# Designing a nanobody against a PepSY domain protein

The target is a PepSY domain-containing protein from Methylocystaceae, and the sequence used here may be a single domain of it. The binding site includes helical residues, a loop residue and a stretch of β-strand. The binder is a nanobody (VHH) of 120 residues.

Target sequence: MARRADPSGGVDCLNGREARRAIAEKRAVTLAQALRTARDAWPGEVIDYRLCTYDGRVAYELTLLADDGRVGRVRVSASDGALLGVR

Starting nanobody: EVQLVESGGGLVQPGGSLRLSCTTSTSLSNILLMGWYRQAPGKQRELVASILNERLIDYADSMKGRFTISRDNARNTVFLEMNNLTTEDTAVYYCNAETLDRRGYPGNYWGQGTQVTVSS

Structure prediction before any mutation:
């Protein structure tokens, strides 16, 4: 089933244009800043990223691929680059 | 420090084509994300296209099918091929690079821009 955007839900992800605008307007840290945090916590190469809102706060959802093929998901605060979680 | 130089802008008639170039002072293998943006007078800067490494490509909806982003690693150059231009495409076009060096230090760099004018 295709996922649908829901402004009133718990997760609302920016499209690429909105994400890059937020970064350009300095409302979010850059992808490189977020990835620095993520790779310190979960070493791997970025294969995807999204910028999503969680309870009114914007965070990166980064997908990393480790050398051994494991895939990690790392959430990083878009406002200050802090690690929010690894799964 | 990474320097970015745009070129290839100019005056073109509606329906015409241009190819913009962004040459970097570093190997493209050192660049995480390259993007093209544009800004018309009185408007906000908007994404045109971006490329993460060599695989993930995003285009703004209004540019799909007309614009193509690509990389030439040997020349340290990223291109934007623009086709079927209209007067609404008139803007200064900027390239942007986000880097993450071998020690993990991030960088974010912008070029000076190249003017594209589509005259009727």
């Amino acid at each position: 089933m295709a996922r649908r955007a829901d402004p009133s839900g718990g997760v609302d992800c920016l499209n690429g244009r909105e994400a890059r605008r937020a970064i350009a307007e300095k409302r979010a840290v850059t992808l490189a800043q977020a990835l620095r945090t993520a790779r310190d916590a979960w070493p791997g190469e970025v294969i995807d990223y999204r910028l999503c809102t969680y309870d009114g706060r914007v965070a990166y959802e980064l997908t990393l691929l480790a050398d051994d093929g494991r895939v990690g998901r790392v959430r990083v605060s878009a406002s200050d680059g802090a690690l929010l979680g690894v799964r | 420090e990474v320097q970015l130089v745009e070129s290839g802008g100019g005056l073109v008639q509606p329906g015409g084509s241009l190819r913009l170039s962004c040459t970097t002072s570093t190997s493209l293998s050192n660049i995480l994300l390259m993007g093209w943006y544009r800004q018309a007078p009185g408007k906000q800067r908007e994404l045109v296209a971006s490329i993460l490494n060599e695989r993930l490509i995003d285009y703004a909806d209004s540019m799909k099918g007309r614009f193509t982003i690509s990389r030439d690693n040997a020349r340290n150059t990223v291109f934007l091929e623009m086709n079927n231009l209209t007067t609404e495409d008139t803007a200064v076009y900027y390239c942007n690079a986000e880097t993450l060096d071998r020690r993990g230090y991030p960088g974010n760099y912008w070029g000076q821009g190249t003017q594209v004018t589509v005259s009727s």

Residues are numbered sequentially along each chain, not by an antibody scheme. All structures and changes in binding described here are computed, not measured in the laboratory.

At the start, the nanobody's CDR1 and CDR3 loops cover the target's Thr30–Arg39 region, CDR2 touches target Val46, and framework residues meet target Arg20. Each design makes one substitution in the nanobody and is compared with the parent, the best design so far.

## 1. Leu56→Lys

The predicted binding outlook for Leu56→Lys is positive. This CDR2 leucine only grazes target Asp48, whereas lysine packs against it and forms a salt bridge. Pairing opposite charges plausibly explains the gain, although other contacts also shift, and binder Gly104 loses a backbone hydrogen bond to target Arg36. This design becomes the parent.

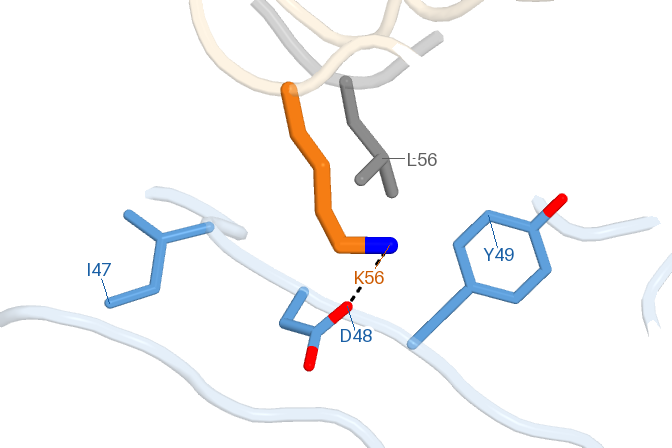
Leu56→Lys beside target Ile47, Asp48 and Tyr49, with the old side chain gray, the new one orange and target residues blue. Throughout, dashed lines are the polar contacts of just the one model drawn; only those that persist from model to model count as bonds in the text.

## 2. Leu32→Gly

Leu32→Gly leaves the nanobody's predicted hold on the target about as it was. The CDR1 leucine packs against target Leu31, Ala32 and Leu35, and glycine keeps none of these contacts. New ones elsewhere, including binder Lys56 against target Tyr49, may compensate. The parent keeps Leu32.

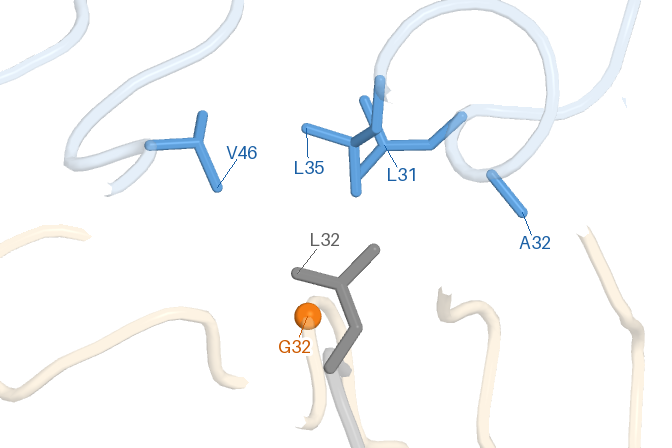
Leu32→Gly with target Leu31, Ala32, Leu35 and Val46.

## 3. Glu98→Arg

The design with Glu98→Arg is a far weaker predicted hit than the parent. In CDR3, Glu98 rests on target Thr30 and hydrogen-bonds to the backbone of target Leu31 and Ala32. With arginine, no reliable bound arrangement emerges. A carboxylate accepts hydrogen bonds from backbone NH groups, a role that a longer, positively charged donor probably cannot fill. Glu98 stays.

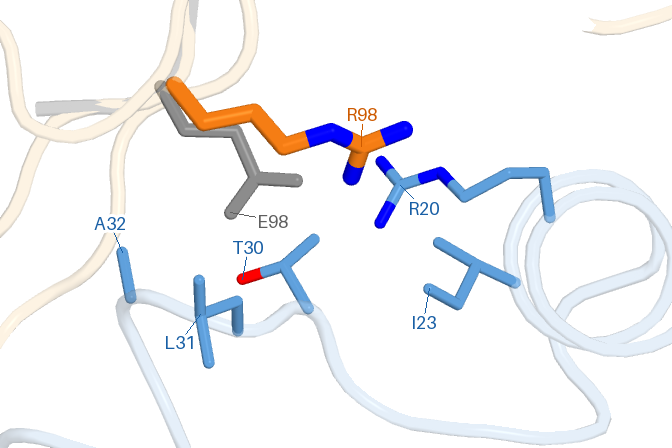
Glu98→Arg, laid onto the parent's pose, with target Arg20, Thr30, Leu31 and Ala32.

## 4. Gly104→Gln

Gly104→Gln is predicted to make the nanobody less potent at binding. This CDR3 glycine lies at the fringe of target Arg36. Glutamine packs against that arginine, but binder Gln44 loses its hydrogen bond and packing with target Arg21. The loop may also need the backbone freedom of glycine, so the parent keeps it.

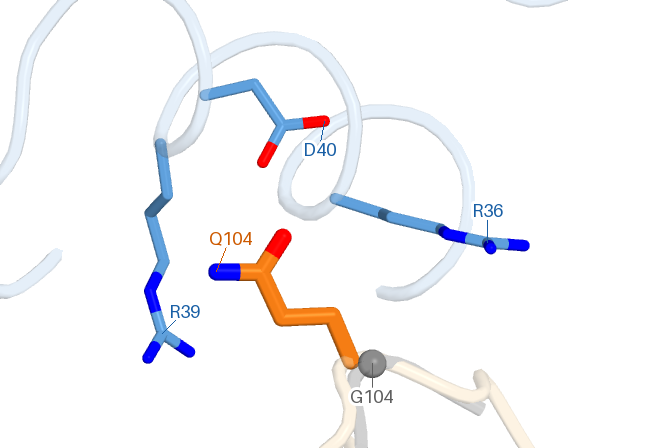
Gly104→Gln near target Arg36, Arg39 and Asp40.

## 5. Leu52→Gly

For Leu52→Gly, the predicted outlook is strongly negative. Leu52 in CDR2 lies against the target strand at Val46, Ile47 and Asp48, and without its side chain the complex cannot be modelled with confidence. The leucine probably seats CDR2 on the strand by burying nonpolar surface. It is retained.

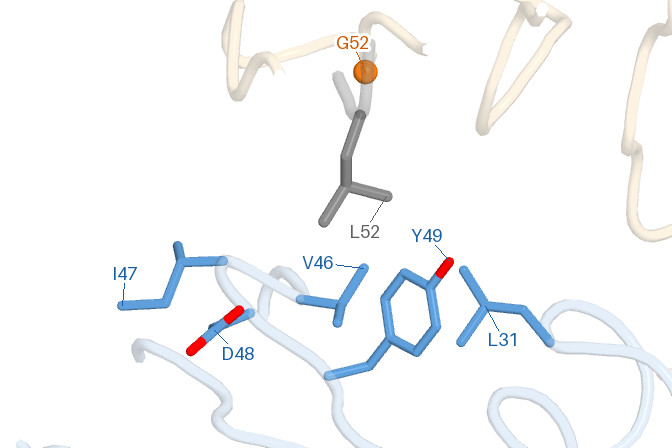
Leu52→Gly, laid onto the parent's pose, with target Leu31 and Val46 through Tyr49.

## 6. Leu52→Ile

Leu52→Ile loosens the predicted hold. Isoleucine packs against target Leu31 and Tyr49 instead of Val46, Ile47 and Asp48. Its neighbour, binder Asn53, trades a hydrogen bond to the backbone of target Val46 for one to target Glu45. The two isomers are similarly hydrophobic, so shape seems to matter: branching closer to the backbone may disturb the fit. Leu52 stays.

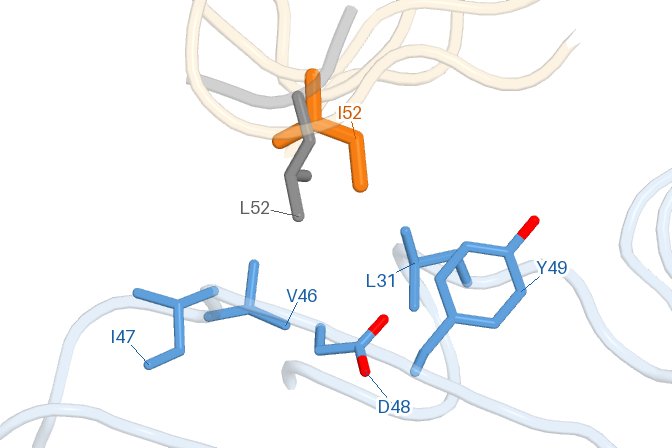
Leu52→Ile with target Leu31, Val46, Ile47, Asp48 and Tyr49.

## 7. Asn108→Tyr

With Asn108→Tyr, the nanobody is predicted to be a far stronger hit. The CDR3 asparagine touches only target Thr30, while tyrosine also reaches Ile23. Elsewhere, binder Leu33 moves from target Leu31 to Tyr49, and binder Leu47 gains contact with target Arg17. These modest changes do not by themselves explain so large a gain. The design, carrying Lys56 and Tyr108, becomes the parent.

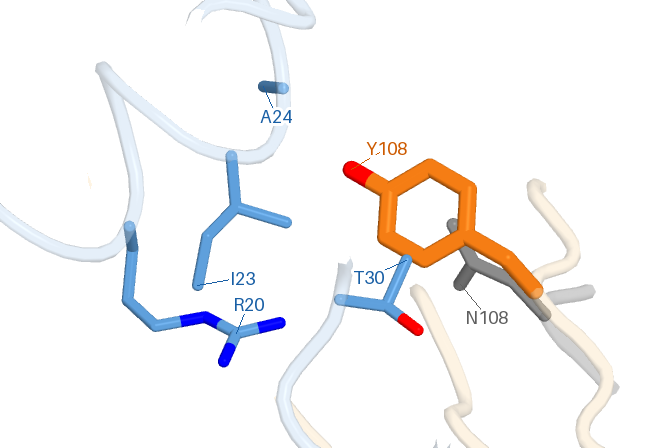
Asn108→Tyr with target Arg20, Ile23, Ala24 and Thr30.

## 8. Tyr105→Leu

Tyr105→Leu is expected to leave binding potency about equal to the parent's. Although this CDR3 tyrosine touches target Arg36 in the starting design, it has no persistent contact in the current parent, and neither does leucine. Binder Leu100 loses contact with Arg36 at no apparent cost. Tyr105 is kept.

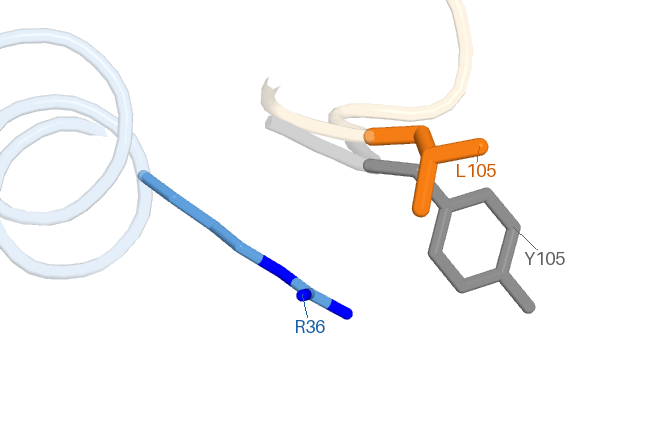
Tyr105→Leu near target Arg36.

## 9. Glu98→Ile

The computed outlook for Glu98→Ile is sharply negative. In this parent, Glu98 forms a salt bridge with target Arg20 as well as its hydrogen bonds to the backbone of target Leu31 and Ala32. Isoleucine can supply neither interaction, which probably explains why no dependable pose is found. The glutamate remains.

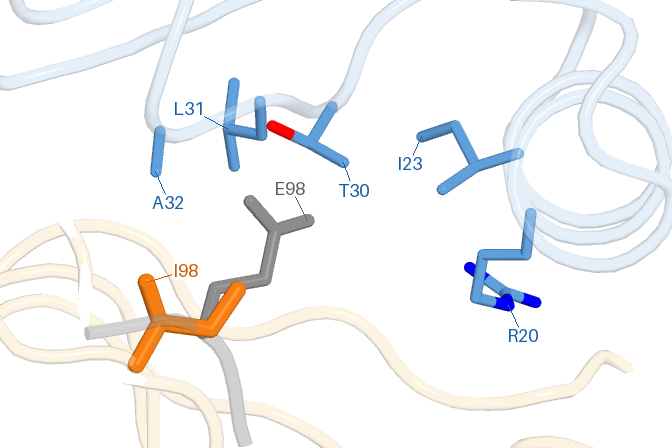
Glu98→Ile with target Arg20, Ile23, Thr30, Leu31 and Ala32.

## 10. Leu33→Trp

Leu33→Trp tightens the predicted hold. The CDR1 leucine packs against target Tyr49, whereas tryptophan lies against target Arg20, which binder Tyr37 ceases to contact. A broad indole ring suits an arginine and may offer a cation–π interaction. Other changes could also help: binder Leu52 picks up target Tyr49, and binder Glu98 gains a hydrogen bond to target Thr30. Trp33 joins Lys56 and Tyr108 in the new parent.

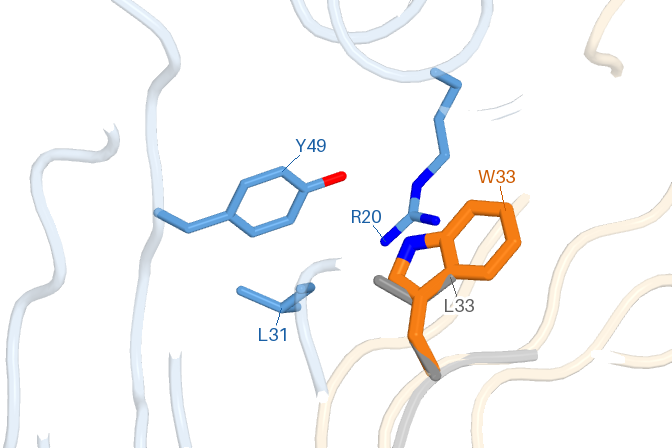
Leu33→Trp with target Arg20, Leu31 and Tyr49.

## 11. Arg55→Lys

The Arg55→Lys design is predicted to be a hit comparable to the parent. In CDR2, arginine forms a salt bridge with target Glu45 and packs against Ile47. Lysine preserves the bridge and loses the packing, which suggests that the packing adds little. The parent keeps Arg55.

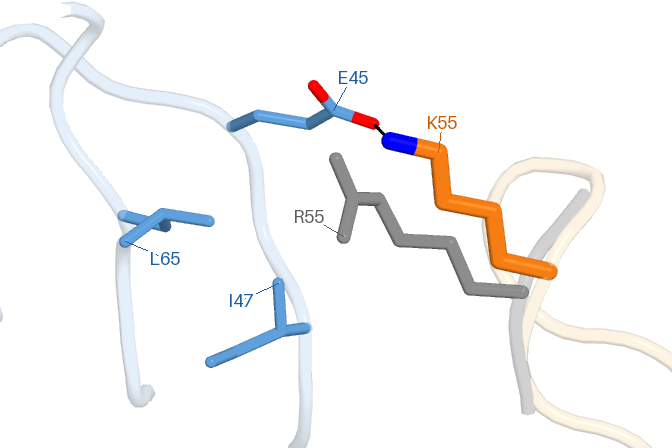
Arg55→Lys with target Glu45, Ile47 and Leu65.

## 12. Glu98→Gln

Glu98→Gln is predicted to make the nanobody far less potent at binding. Glutamine nearly matches glutamate in size and shape, yet it yields no trustworthy pose. The amide lacks the charge that pairs with target Arg20, and it replaces one acceptor oxygen with a donor beside target Thr30, Leu31 and Ala32. The carboxylate itself therefore appears to be needed, and Glu98 stays.

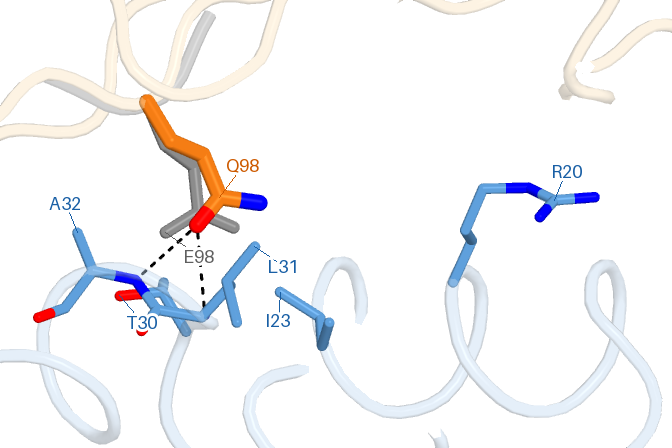
Glu98→Gln with target Arg20, Ile23, Thr30, Leu31 and Ala32.

## 13. Asn53→Trp

Asn53→Trp has a strongly negative predicted outlook. The CDR2 asparagine packs against target Val46 and hydrogen-bonds to its backbone. Tryptophan touches Glu45 and Val46 but loses that bond. Binder Leu52 also parts from target Tyr49, and binder Leu100 from target Leu35, suggesting that the bulky ring unsettles the surrounding interface. Asn53 is retained.

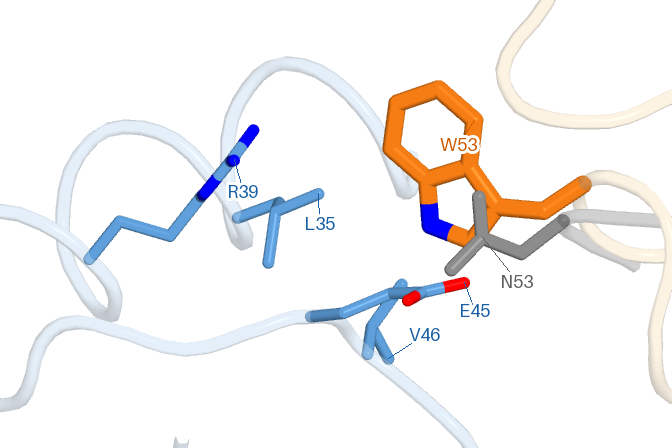
Asn53→Trp with target Leu35, Arg39, Glu45 and Val46.

## 14. Pro106→Ser

Pro106→Ser leaves the modelled hold essentially unchanged. This CDR3 proline packs against target Ala32, Gln33 and Arg36, while serine only brushes Ala32 and Arg36. Two binder contacts with target Thr30 also disappear, although binder Leu100 gains one with Arg36. The proline's packing seems dispensable, but serine offers no advantage and is not adopted.

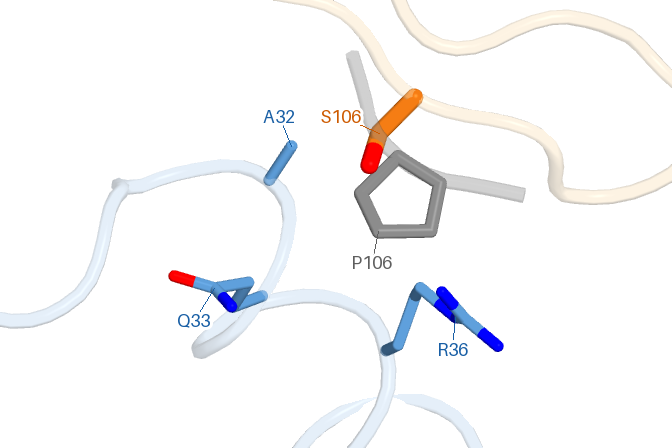
Pro106→Ser with target Ala32, Gln33 and Arg36.

## 15. Tyr108→Phe

With Tyr108→Phe, the predicted hit is on a par with the parent. Phenylalanine keeps the contact with target Thr30 and touches Ala24 in place of Ile23. The tyrosine hydroxyl thus appears to contribute little. The parent keeps Tyr108.

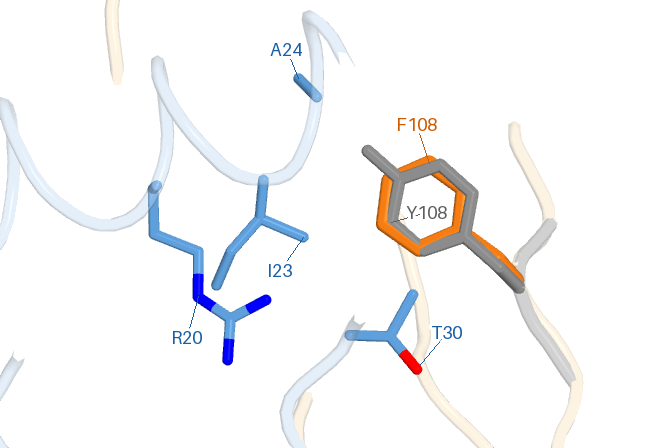
Tyr108→Phe with target Arg20, Ile23, Ala24 and Thr30.

## 16. Glu98→Ser

Glu98→Ser is expected to leave the nanobody much less potent at binding. The glutamate's links to target Arg20, Thr30, Leu31 and Ala32 vanish, and the nanobody docks differently, with serine hydrogen-bonded to the backbone of target Gly69. Short and uncharged, serine probably cannot secure the original pose. Glu98 is kept.

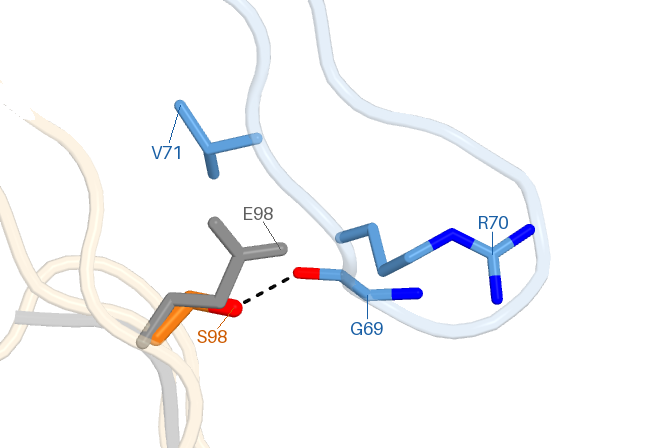
Glu98→Ser, with the parent laid onto the variant's pose, near target Gly69, Arg70 and Val71.

## 17. Tyr108→Asp

The predicted outlook for Tyr108→Asp is roughly neutral. Aspartate touches target Thr30 but not Ile23. Binder Tyr37 gains contacts with target Arg20 and Ala24, while CDR2 loses some along the strand. An aromatic ring is therefore not required in this parent, and the earlier gain over asparagine cannot simply be credited to bulk. Tyr108 remains.

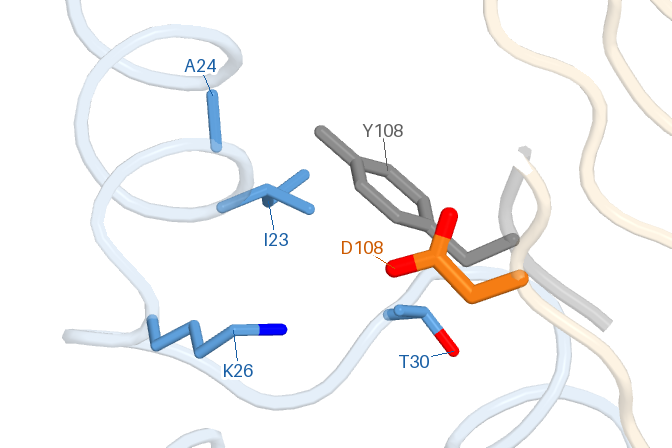
Tyr108→Asp with target Ile23, Ala24, Lys26 and Thr30.

## 18. Glu98→Tyr

Glu98→Tyr greatly loosens the predicted hold. The nanobody shifts to another pose, where tyrosine packs against target Arg27, Val58 and Ser79 and hydrogen-bonds to the backbone of Arg27 and Ser79. These contacts evidently do not replace the glutamate's network around target Arg20 and Thr30–Ala32. Like the other replacements here, tyrosine lacks a carboxylate, and it is not adopted.

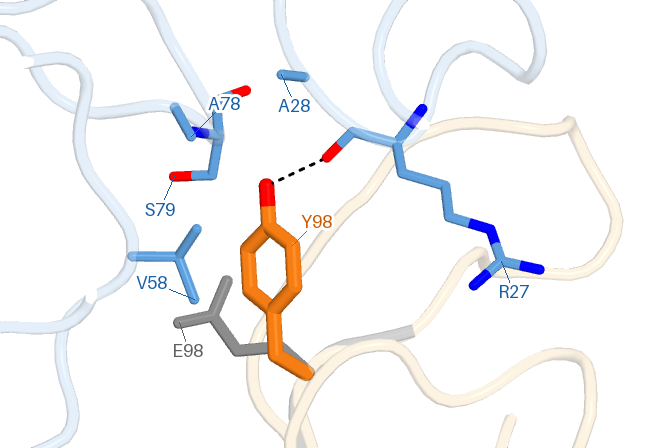
Glu98→Tyr, with the parent laid onto the variant's pose, near target Arg27, Val58 and Ser79.

## 19. Leu100→Arg

The Leu100→Arg design is a weaker predicted hit than the parent. This CDR3 leucine packs against target Leu35, whereas arginine only skims target Glu45. Binder Asp101 gains a salt bridge to target Arg36, but binder Pro106 loses its contact there. The likely costs are lost hydrophobic packing and a positive charge near target Arg36 and Arg39. Leu100 stays.

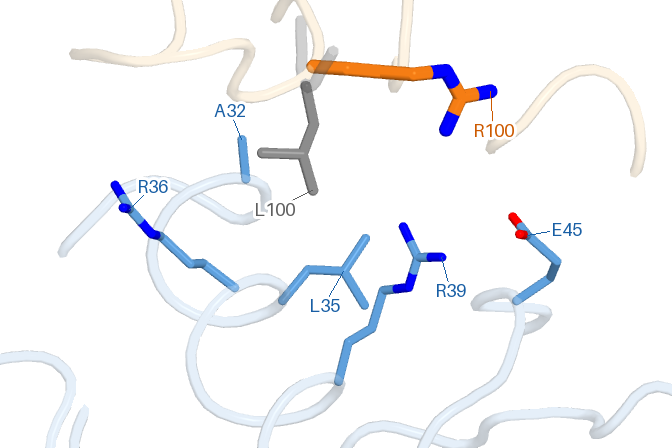
Leu100→Arg with target Ala32, Leu35, Arg36, Arg39 and Glu45.

## The final design

The best design is design 10, which carries Leu33→Trp/Leu56→Lys/Asn108→Tyr. Its interface is modelled with confidence, and it is predicted to bind far better than the starting nanobody.

Final nanobody: EVQLVESGGGLVQPGGSLRLSCTTSTSLSNILWMGWYRQAPGKQRELVASILNERKIDYADSMKGRFTISRDNARNTVFLEMNNLTTEDTAVYYCNAETLDRRGYPGYYWGQGTQVTVSS

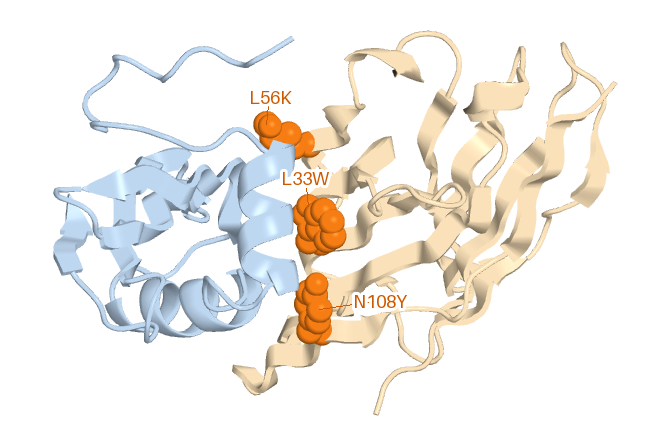
The final complex, with the target pale blue, the nanobody pale orange and side chains that differ from the start shown as orange spheres.

## What this target wants from a binder

Above all, the predictions favor glutamate at binder position 98, where it pairs with target Arg20 and hydrogen-bonds to Thr30 and the backbone of Leu31 and Ala32. Every replacement tried, even glutamine, loses or changes the pose.

Along the target's Glu45–Tyr49 strand, they favor leucine at binder position 52 for packing and a compact asparagine at 53 to reach the backbone. Positive residues suit the two acids: lysine at 56 for target Asp48, and arginine or lysine at 55 for target Glu45.

On the helical side, they favor tryptophan at binder position 33 against target Arg20, leucine at 100 against target Leu35, and glycine over glutamine at 104. At 108, tyrosine is much preferred to asparagine, though phenylalanine and aspartate do about as well in the final background. Binder positions 32, 105 and 106 each tolerate the one substitution tried.

The changes to avoid, according to the predictions, are removing the carboxylate at 98, deleting or reshaping the side chain at 52, placing a bulky ring at 53, and exchanging the leucine at 100 for arginine.